The target is the ATP synthase epsilon chain: MSALKVELVAADRKVWEGEAASVSARSIDGELGILPGHTPLLGVLVTGDVRIHTGGGTETVTIDSGFLSVDHDRVVIVADNVDAASLTSAQTA

The starting binder is an antibody Fv, with a heavy chain (HC) and a light chain (LC): VH: EVQLVQSGAEVKKPGESLKISCKGSGYTFTSYFIAWVRQMPGKGLEWMGMIYPGDSYIKYSPSFQGQVTISADKSITTAYLQWSSLKASDTAMYYCARQDENYPLAADYWGQGTLVTVSS VL: DIVMTQTPLSSPVTLGQPASISCRSSQSSVSDIWLKLFSWLQQRPGQPPRLLIYKGSDRFSGVPDRFSGSGAGTDFTLKISRVEAEDVGVYYCMQPGPRSSTFGGGTKVEIK

Predicted structure:
């Protein structure tokens, strides 16, 4: 069956890669859902969860900003250093 | 035609507040980012932050977080850059620029600049 | 933070001769997305910057075809095939990142 080939990149390192049935993320224009066969897209991601739905379950990463590229079933998500930072609230004045 | 028109030059003393403006026209203001860029005398360009006026999403450069406030009033298609207490080191030219998601985030149109001079 | 390193700092050029400006990103080249995010700006003396090249190689509206951009990995190049007097100014590379956008330090092109 069709699958997405997904890379999650933070700053200058790859945080995660693998195959997925779908990816969802919050873009500046609303929620994005990416399935195999999606048309080319390059979008701006805002604060929210990136969810990568694999055969083994769902990988969830909270980001505060980033980009999502999809082209020919390749999905690249570029985000700030998210796993530690996503647990740190932007509550500091 | 797309235009970004900035407020005029400012001469201020340290400790004073200031709010400078950038009025966009010729496009759908709420559908593009507005970025603020500093250029200190004789120096290069520094990205300060941006706002998406459609939902007031704001992102600051780490170097400027807490140093300035970025805002917008979509009813008059105007973005703002604001200091609560100016320092002499804030003396610079300040540009607004539109960042277009479709290019993606290239700075396609620029304001004329606002010269801010802060001196005793 | 991403650092954009431009070379040379100054490029004196004879009218009609080519000029070449390089920019290197400190970003690791783990994906080709970074080329698509790369742009070049020109700042003529006393003027605001203007966009020349976006997506690494696409000329913005009204930019003469003597300007061309290319890139591979973390290395990007702006070429001016035949420098004209109006090309005097400072050229900046720019790349948006997940947290902030970054400019290179600038390359001054001048007529010798």
């Amino acid at each position: 069956m069709s699958a997405l080939k997904v890379e999650l990149v933070a700053a200058d390192r790859k945080v995660w890669e693998g195959e997925a049935a779908s990816v969802s993320a919050r873009s500046i224009d609303g929620e994005l859902g990416i399935l195999p066969g999606h048309t080319p897209l390059l979008g701006v991601l805002v604060t929210g969860d990136v969810r990568i739905h694999t055969g083994g379950g769902t990988e969830t990463v909270t980001i505060d900003s980033g980009f999502l590229s999809v082209d020919h079933d390749r999905v690249v998500i570029v985000a700030d250093n998210v796993d530690a930072a996503s647990l740190t609230s932007a509550q500091t004045a | 035609e797309v235009q970004l028109v900035q407020s005029g030059a400012e001469v201020k003393k340290p400790g004073e507040s200031l709010k400078i403006s950038c009025k966009g026209s010729g496009y759908t203001f709420t559908s593009y980012f507005i970025a603020w860029v500093r250029q200190m005398p004789g120096k290069g360009l520094e990205w300060m932050g941006m706002i998406y006026p459609g939902d007031s999403y704001i992102k600051y450069s780490p170097s400027f977080q807490g140093q300035v406030t970025i805002s917008a009033d979509k009813s008059i298609t105007t973005a703002y850059l604001q200091w609560s207490s100016l320092k002499a080191s804030d003396t610079a030219m300040y540009y607004c620029a539109r960042q277009d998601e479709n290019y993606p985030l290239a700075a396609d149109y620029w304001g004329q600049g606002t010269l801010v001079t802060v001196s005793s | 933070d991403i650092v954009m390193t431009q070379t040379p700092l100054s490029s004196p050029v004879t009218l009609g001769q080519p000029a070449s400006i390089s920019c290197r990103s400190s970003q690791s080249s783990v994906s080709d997305i970074w080329l698509k995010l790369f742009s070049w700006l020109q700042q003529r003396p006393g003027q605001p910057p203007r966009l020349l090249i976006y997506k690494g190689s696409d000329r913005f509206s009204g930019v003469p075809d003597r300007f061309s951009g290319s890139g591979a990995g973390t290395d990007f190049t702006l070429k001016i095939s035949r420098v004209e007097a109006e090309d005097v100014g400072v050229y900046y590379c720019m790349q948006p990142g997940p947290r902030s956008s970054t400019f290179g330090g600038g390359t001054k092109v001048e007529i010798k």

The site lies mostly on target strands, where Leu42, Val44, Phe67, Val76 and Val78 form a hydrophobic surface. Loops add Ala11, Ile28 and Val46, along with polar Ser65 and acidic Asp12, Asp29 and Asp80. Binder residues here carry HC or LC, and all others are the target's. Numbering runs sequentially along each chain rather than following an antibody scheme. Every structure and change in binding below is a prediction, with nothing measured.

What does HC F33Y do? HC Phe33, in CDR-H1, rests against the target's Ile28 and Val44. The mutant ranks far worse than the starting design, which remains the current lead. It cannot be placed reliably on the target, so the reason is a guess: the added hydroxyl may find neither room nor a hydrogen-bond partner beside these nonpolar side chains.

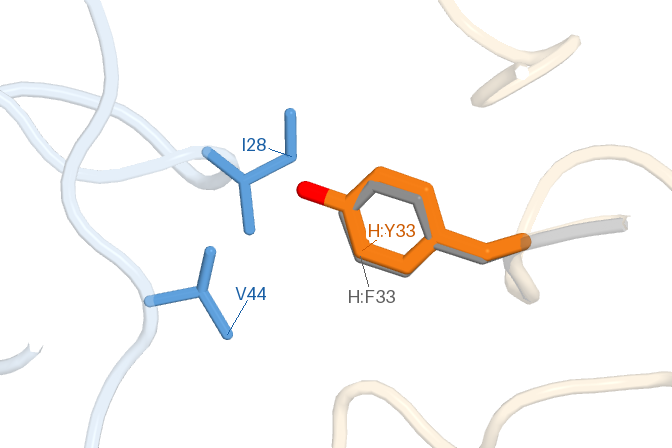
HC F33Y is overlaid on the earlier pose near Ile28 and Val44, with the old side chain gray, the new one orange and target residues blue. Throughout, dashed lines are the polar contacts of just the one model drawn; the text counts only contacts that most of the models share.

How does LC P98S fare? In CDR-L3, LC Pro98 lies against Val78, Ala79 and Asp80, and its backbone hydrogen-bonds to Ser65. Predicted binding is weaker, and the substitution is dropped. No dependable pose emerges, but serine probably gives up both the ring's packing surface and its restraint on the loop.

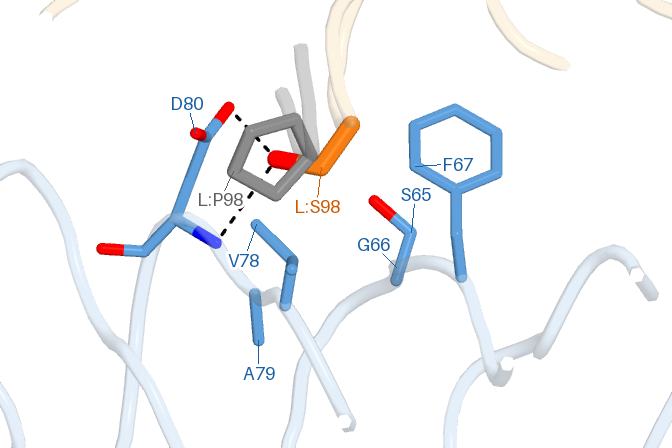
LC P98S is shown with target residues including Ser65, Val78, Ala79 and Asp80.

What happens when HC Y57F removes a hydroxyl from CDR-H2? HC Tyr57 contacts Ile28 and Val46. The mutant ranks about level with the current lead and is not kept. Phenylalanine holds the same contacts, suggesting that the hydroxyl adds little. Elsewhere, LC Lys36 gains a salt bridge to Asp71, with no evident net benefit.

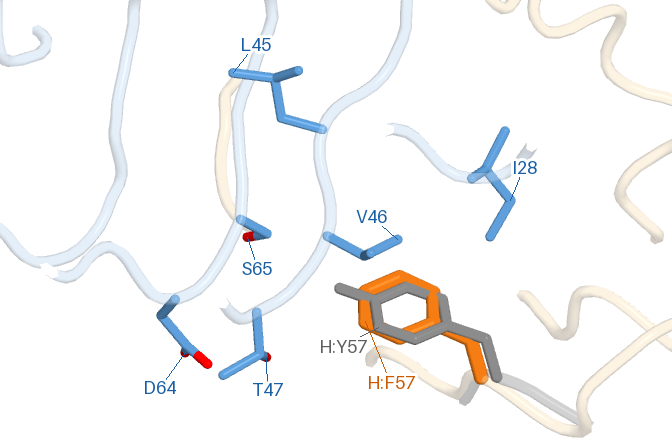
HC Y57F appears beside Ile28, Val46 and their neighbors.

What about HC Y57D/LC V30L? This changes the same tyrosine over Ile28 and Val46, plus LC Val30 in CDR-L1, which only grazes Glu7 and Val9. The pair is predicted to diminish binding sharply and is set aside, with no trustworthy pose to inspect. A carboxylate against a hydrophobic patch is a plausible cause, since burying charge is costly, but the leucine could contribute too.

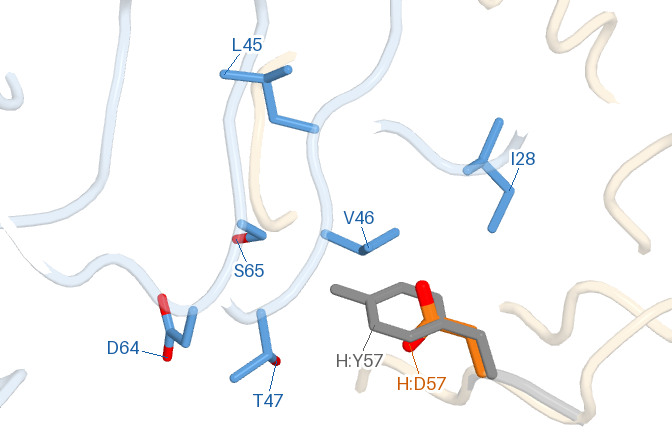
HC Y57D is laid onto the earlier pose, near Ile28 and Val46.

Does LC Q27G change anything? LC Gln27, in CDR-L1, leans on Ala11. Predicted binding is essentially unchanged, so the current lead stands. Glycine hardly reaches Ala11, but LC Trp34 now packs there and LC Ser28 makes a backbone-to-backbone hydrogen bond with it. Meanwhile, LC Ile33 loses contact with Ser69 and LC Arg99 loses its salt bridge to Asp64. The gains and losses may simply cancel.

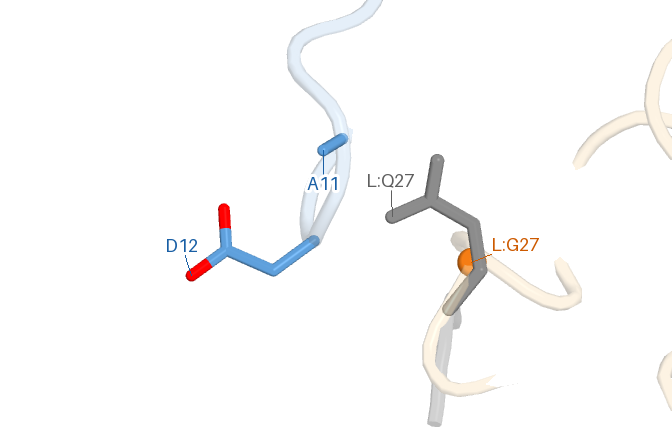
LC Q27G is shown next to Ala11 and Asp12.

How does a different ring, HC Y57H, compare with the tyrosine that covers Ile28 and Val46? It ranks worse, and tyrosine stays. The mutant's placement is uncertain. Since phenylalanine is tolerated, the likely problem is that histidine is smaller and more polar, a poor match for these aliphatic side chains.

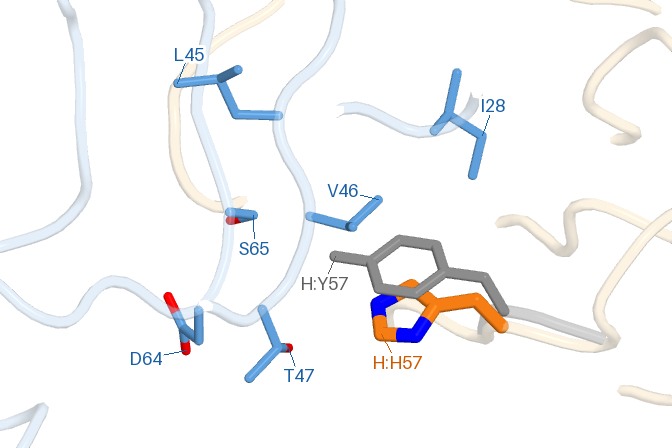
HC Y57H is superimposed on the earlier pose beside Ile28 and Val46.

And HC Y57M, which replaces the ring on Ile28 and Val46 with a flexible chain? This mutant ranks about the same and is not adopted. Methionine only brushes those residues, and LC Gln27 slips off Ala11. Taken together, the substitutions at HC position 57 suggest that nonpolar character matters more here than aromaticity.

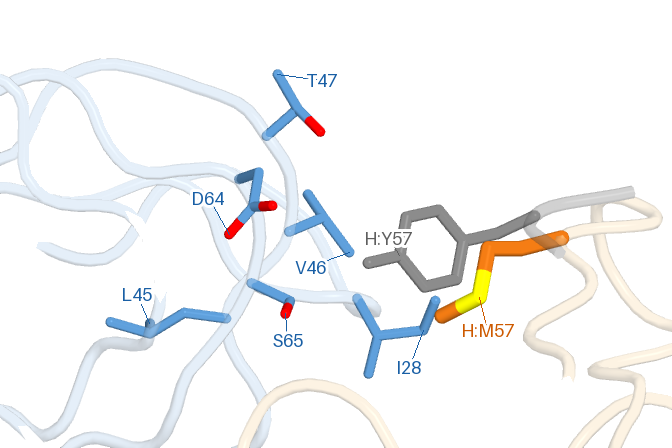
HC Y57M is drawn with Ile28, Val46 and nearby target residues.

What comes of HC D55S? HC Asp55, in CDR-H2, makes only glancing contact with Ile28. The substitution is predicted to boost binding, and this mutant becomes the current lead. Serine touches Ile28 just as lightly. Elsewhere, LC Ser28 gains its backbone hydrogen bond with Ala11 and LC Lys36 bridges to Asp71, while LC Gln27 leaves Ala11 and LC Arg99 leaves Asp64. Each of those gains also occurs in a neutral mutant, so the contacts do not settle the cause. Removing a negative charge near the target loop carrying Asp29 may ease repulsion.

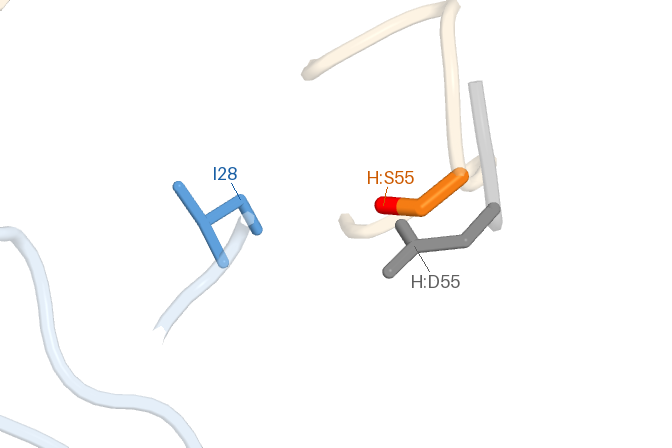
HC D55S is shown beside Ile28.

Where does LC I33D/P98N land? In the current lead, LC Ile33 of CDR-L1 sits among Leu42, Ser69, Val76 and Val78, while LC Pro98 still bonds to Ser65 and covers Val78, Ala79 and Asp80. Predicted binding is far weaker, and both substitutions are discarded. There is no reliable pose. Putting polar groups in place of nonpolar ones around Val78 probably spoils the packing, though the blame cannot be divided between them.

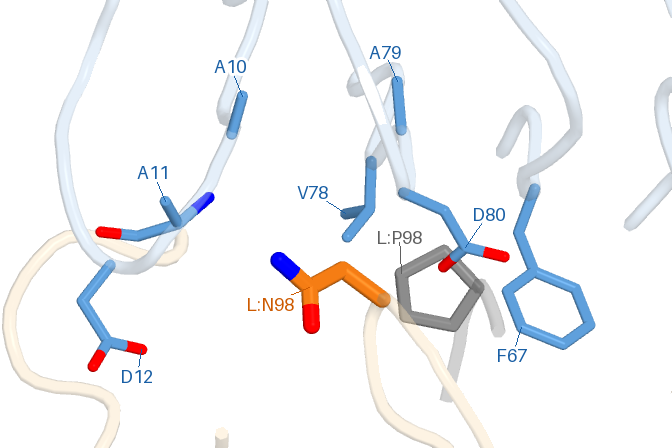
LC P98N appears with target residues including Phe67, Val78, Ala79 and Asp80.

What is the effect of HC L105F/LC S29D? HC Leu105, in CDR-H3, presses on Val44 and Phe67, and LC Ser29, in CDR-L1, skims Val9, Ala10 and Ala11. The mutant ranks worse and is left behind. Phenylalanine keeps leucine's partners and adds Leu42, but the aspartate finds no stable contact, and HC Glu101 loses both its packing on Val44 and its hydrogen bond to that residue's backbone. The larger ring may shift CDR-H3, or the new charge may sit badly near Asp12.

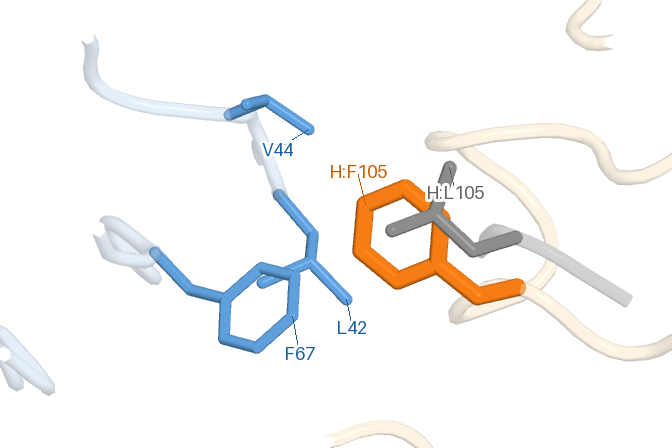
HC L105F is shown with Leu42, Val44 and Phe67.

How does LC P96I turn out? LC Pro96, in CDR-L3, only just reaches Phe67 in the current lead. Predicted binding is stronger, so the substitution joins HC D55S. Isoleucine packs against Phe67, and its branched side chain probably fills space that proline leaves open. CDR-L1 also engages more closely: LC Gln27 returns to Ala11, and LC Ser29 hydrogen-bonds to the backbone of Ala10 and Ala11. HC Glu101 loses its hold on Val44 here too, so that loss need not doom a mutant.

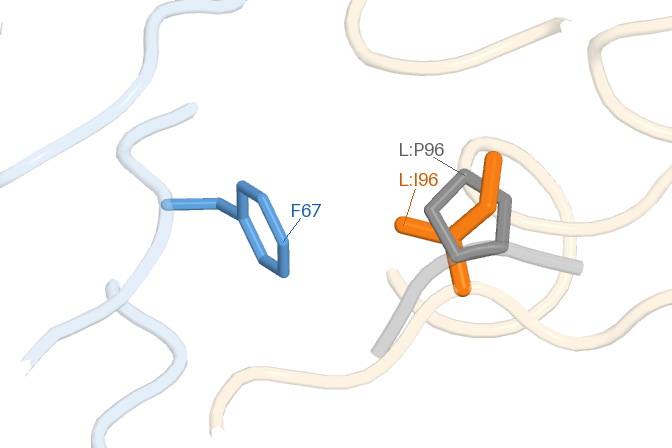
LC P96I is drawn next to Phe67.

Does side-chain length matter in LC D32E? LC Asp32, in CDR-L1, forms a salt bridge with Arg74. The ranking hardly moves, and aspartate is retained. Glutamate makes the same bridge, while LC Ile33 picks up Phe67. The flexible arginine can apparently pair with either acid.

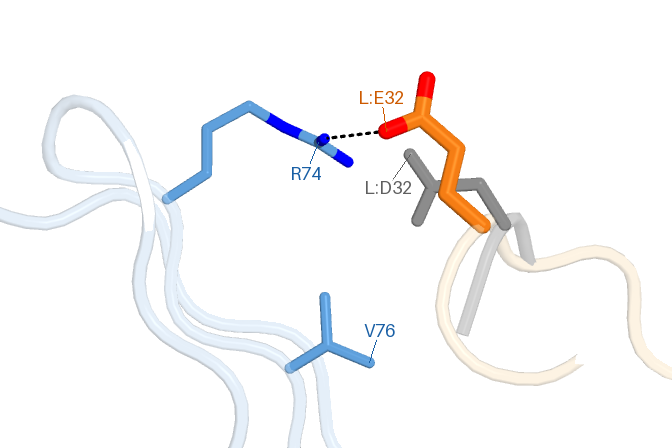
LC D32E is shown with Arg74 and Val76.

What follows from the charge reversal HC E101K? HC Glu101, in CDR-H3, lies close to the similarly charged Asp29. The mutant ranks on a par with the current lead, which stays in place. Lysine forms a salt bridge with Asp29 and packs against it and Ile28. That looks favorable, so the contacts do not explain the flat result. Perhaps the cost of ordering and desolvating lysine offsets the attraction.

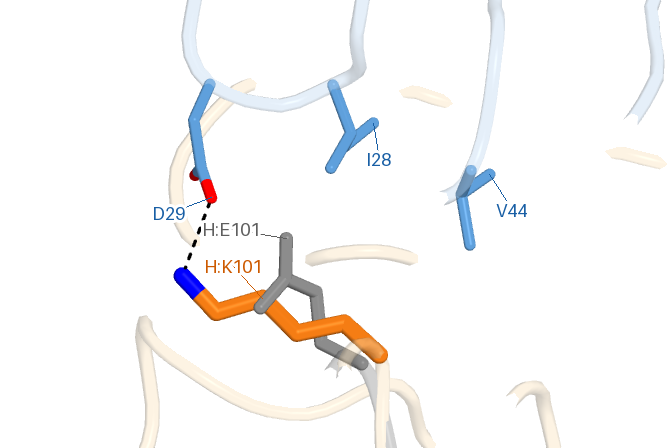
HC E101K appears alongside Ile28, Asp29 and Val44.

What about the combination HC E101K/P104G? Besides the glutamate near Asp29, this replaces HC Pro104, which rests on Leu42. The mutant ranks better and becomes the current lead. HC Lys101 bridges to Asp29 and now packs against Val44, HC Gly104 scarcely meets Leu42, and HC Lys59 gains a hydrogen bond to Ser65. Since lysine alone is neutral, glycine makes the difference in this setting, possibly by freeing the loop to seat the lysine. Whether glycine would help alone is untested.

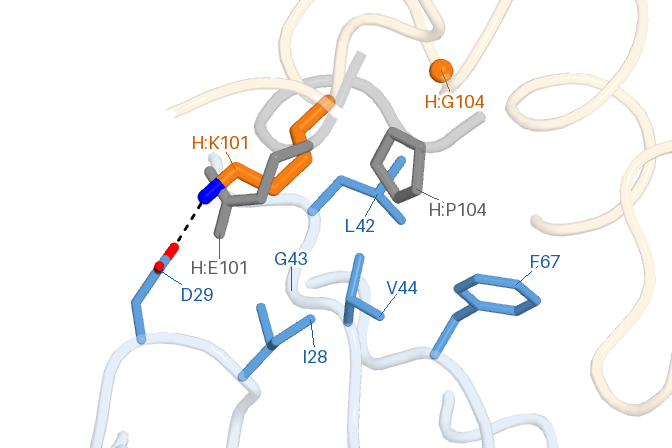
HC E101K/P104G is shown with target residues including Asp29, Leu42 and Val44.

How does the isomer swap HC L105I compare? HC Leu105 still contacts Val44 and Phe67. Predicted binding stays much the same, and leucine remains. Isoleucine keeps the contact with Phe67 but not Val44, which suggests some tolerance for shape among aliphatic side chains of this size.

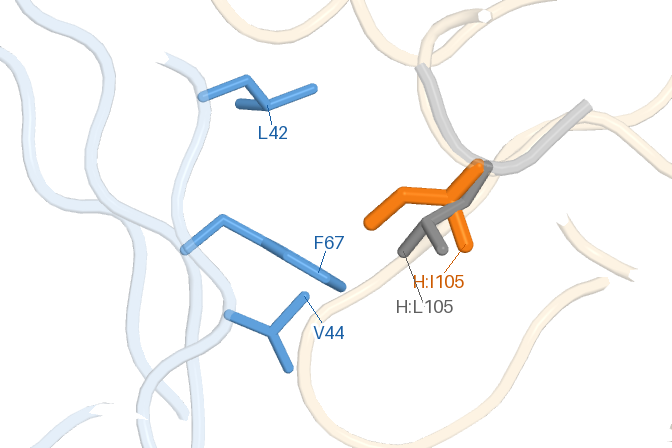
HC L105I is drawn with Leu42, Val44 and Phe67.

The best design overall carries HC D55S/E101K/P104G and LC P96I. It ranks far better than the start, and its interface is predicted with confidence.

Its sequence is: VH: EVQLVQSGAEVKKPGESLKISCKGSGYTFTSYFIAWVRQMPGKGLEWMGMIYPGSSYIKYSPSFQGQVTISADKSITTAYLQWSSLKASDTAMYYCARQDKNYGLAADYWGQGTLVTVSS VL: DIVMTQTPLSSPVTLGQPASISCRSSQSSVSDIWLKLFSWLQQRPGQPPRLLIYKGSDRFSGVPDRFSGSGAGTDFTLKISRVEAEDVGVYYCMQIGPRSSTFGGGTKVEIK

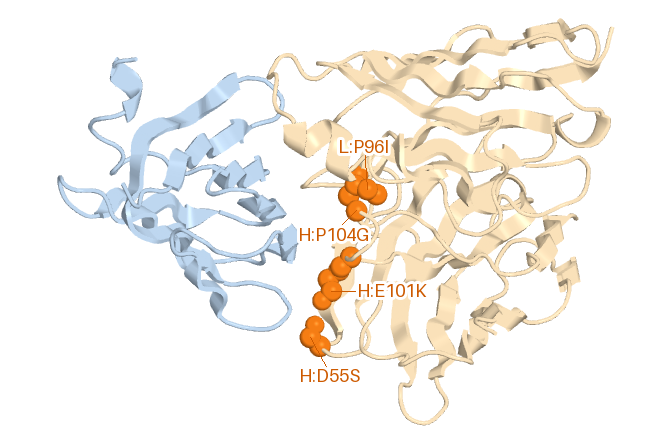
The whole final complex shows the target in pale blue and the binder in pale orange, with side chains that differ from the start as orange spheres.

The predictions favor a binder that covers this target's hydrophobic surface with well-fitted nonpolar side chains. HC Phe33, HC Tyr52 and HC Tyr57 gather around Ile28, and the last can also be phenylalanine or methionine. Phe67 is met by HC Leu105, where isoleucine also serves, and by LC Ile33, LC Leu37, LC Ile96 and LC Pro98. Val78 is covered by LC Ile33, LC Trp34 and LC Pro98.

Around that core, the favored design pairs opposite charges: HC Lys101 with Asp29, accompanied by glycine at HC position 104, and LC Arg99 with Asp80. Serine is preferred to aspartate at HC position 55, while LC Ser28 and LC Ser29 hydrogen-bond to the target backbone around Ala11. The predictions argue against tyrosine at HC position 33, histidine at HC position 57 and serine at LC position 98. Less certainly, because the evidence comes from paired substitutions, they also discourage acids on the hydrophobic patches and a bulky ring at HC position 105.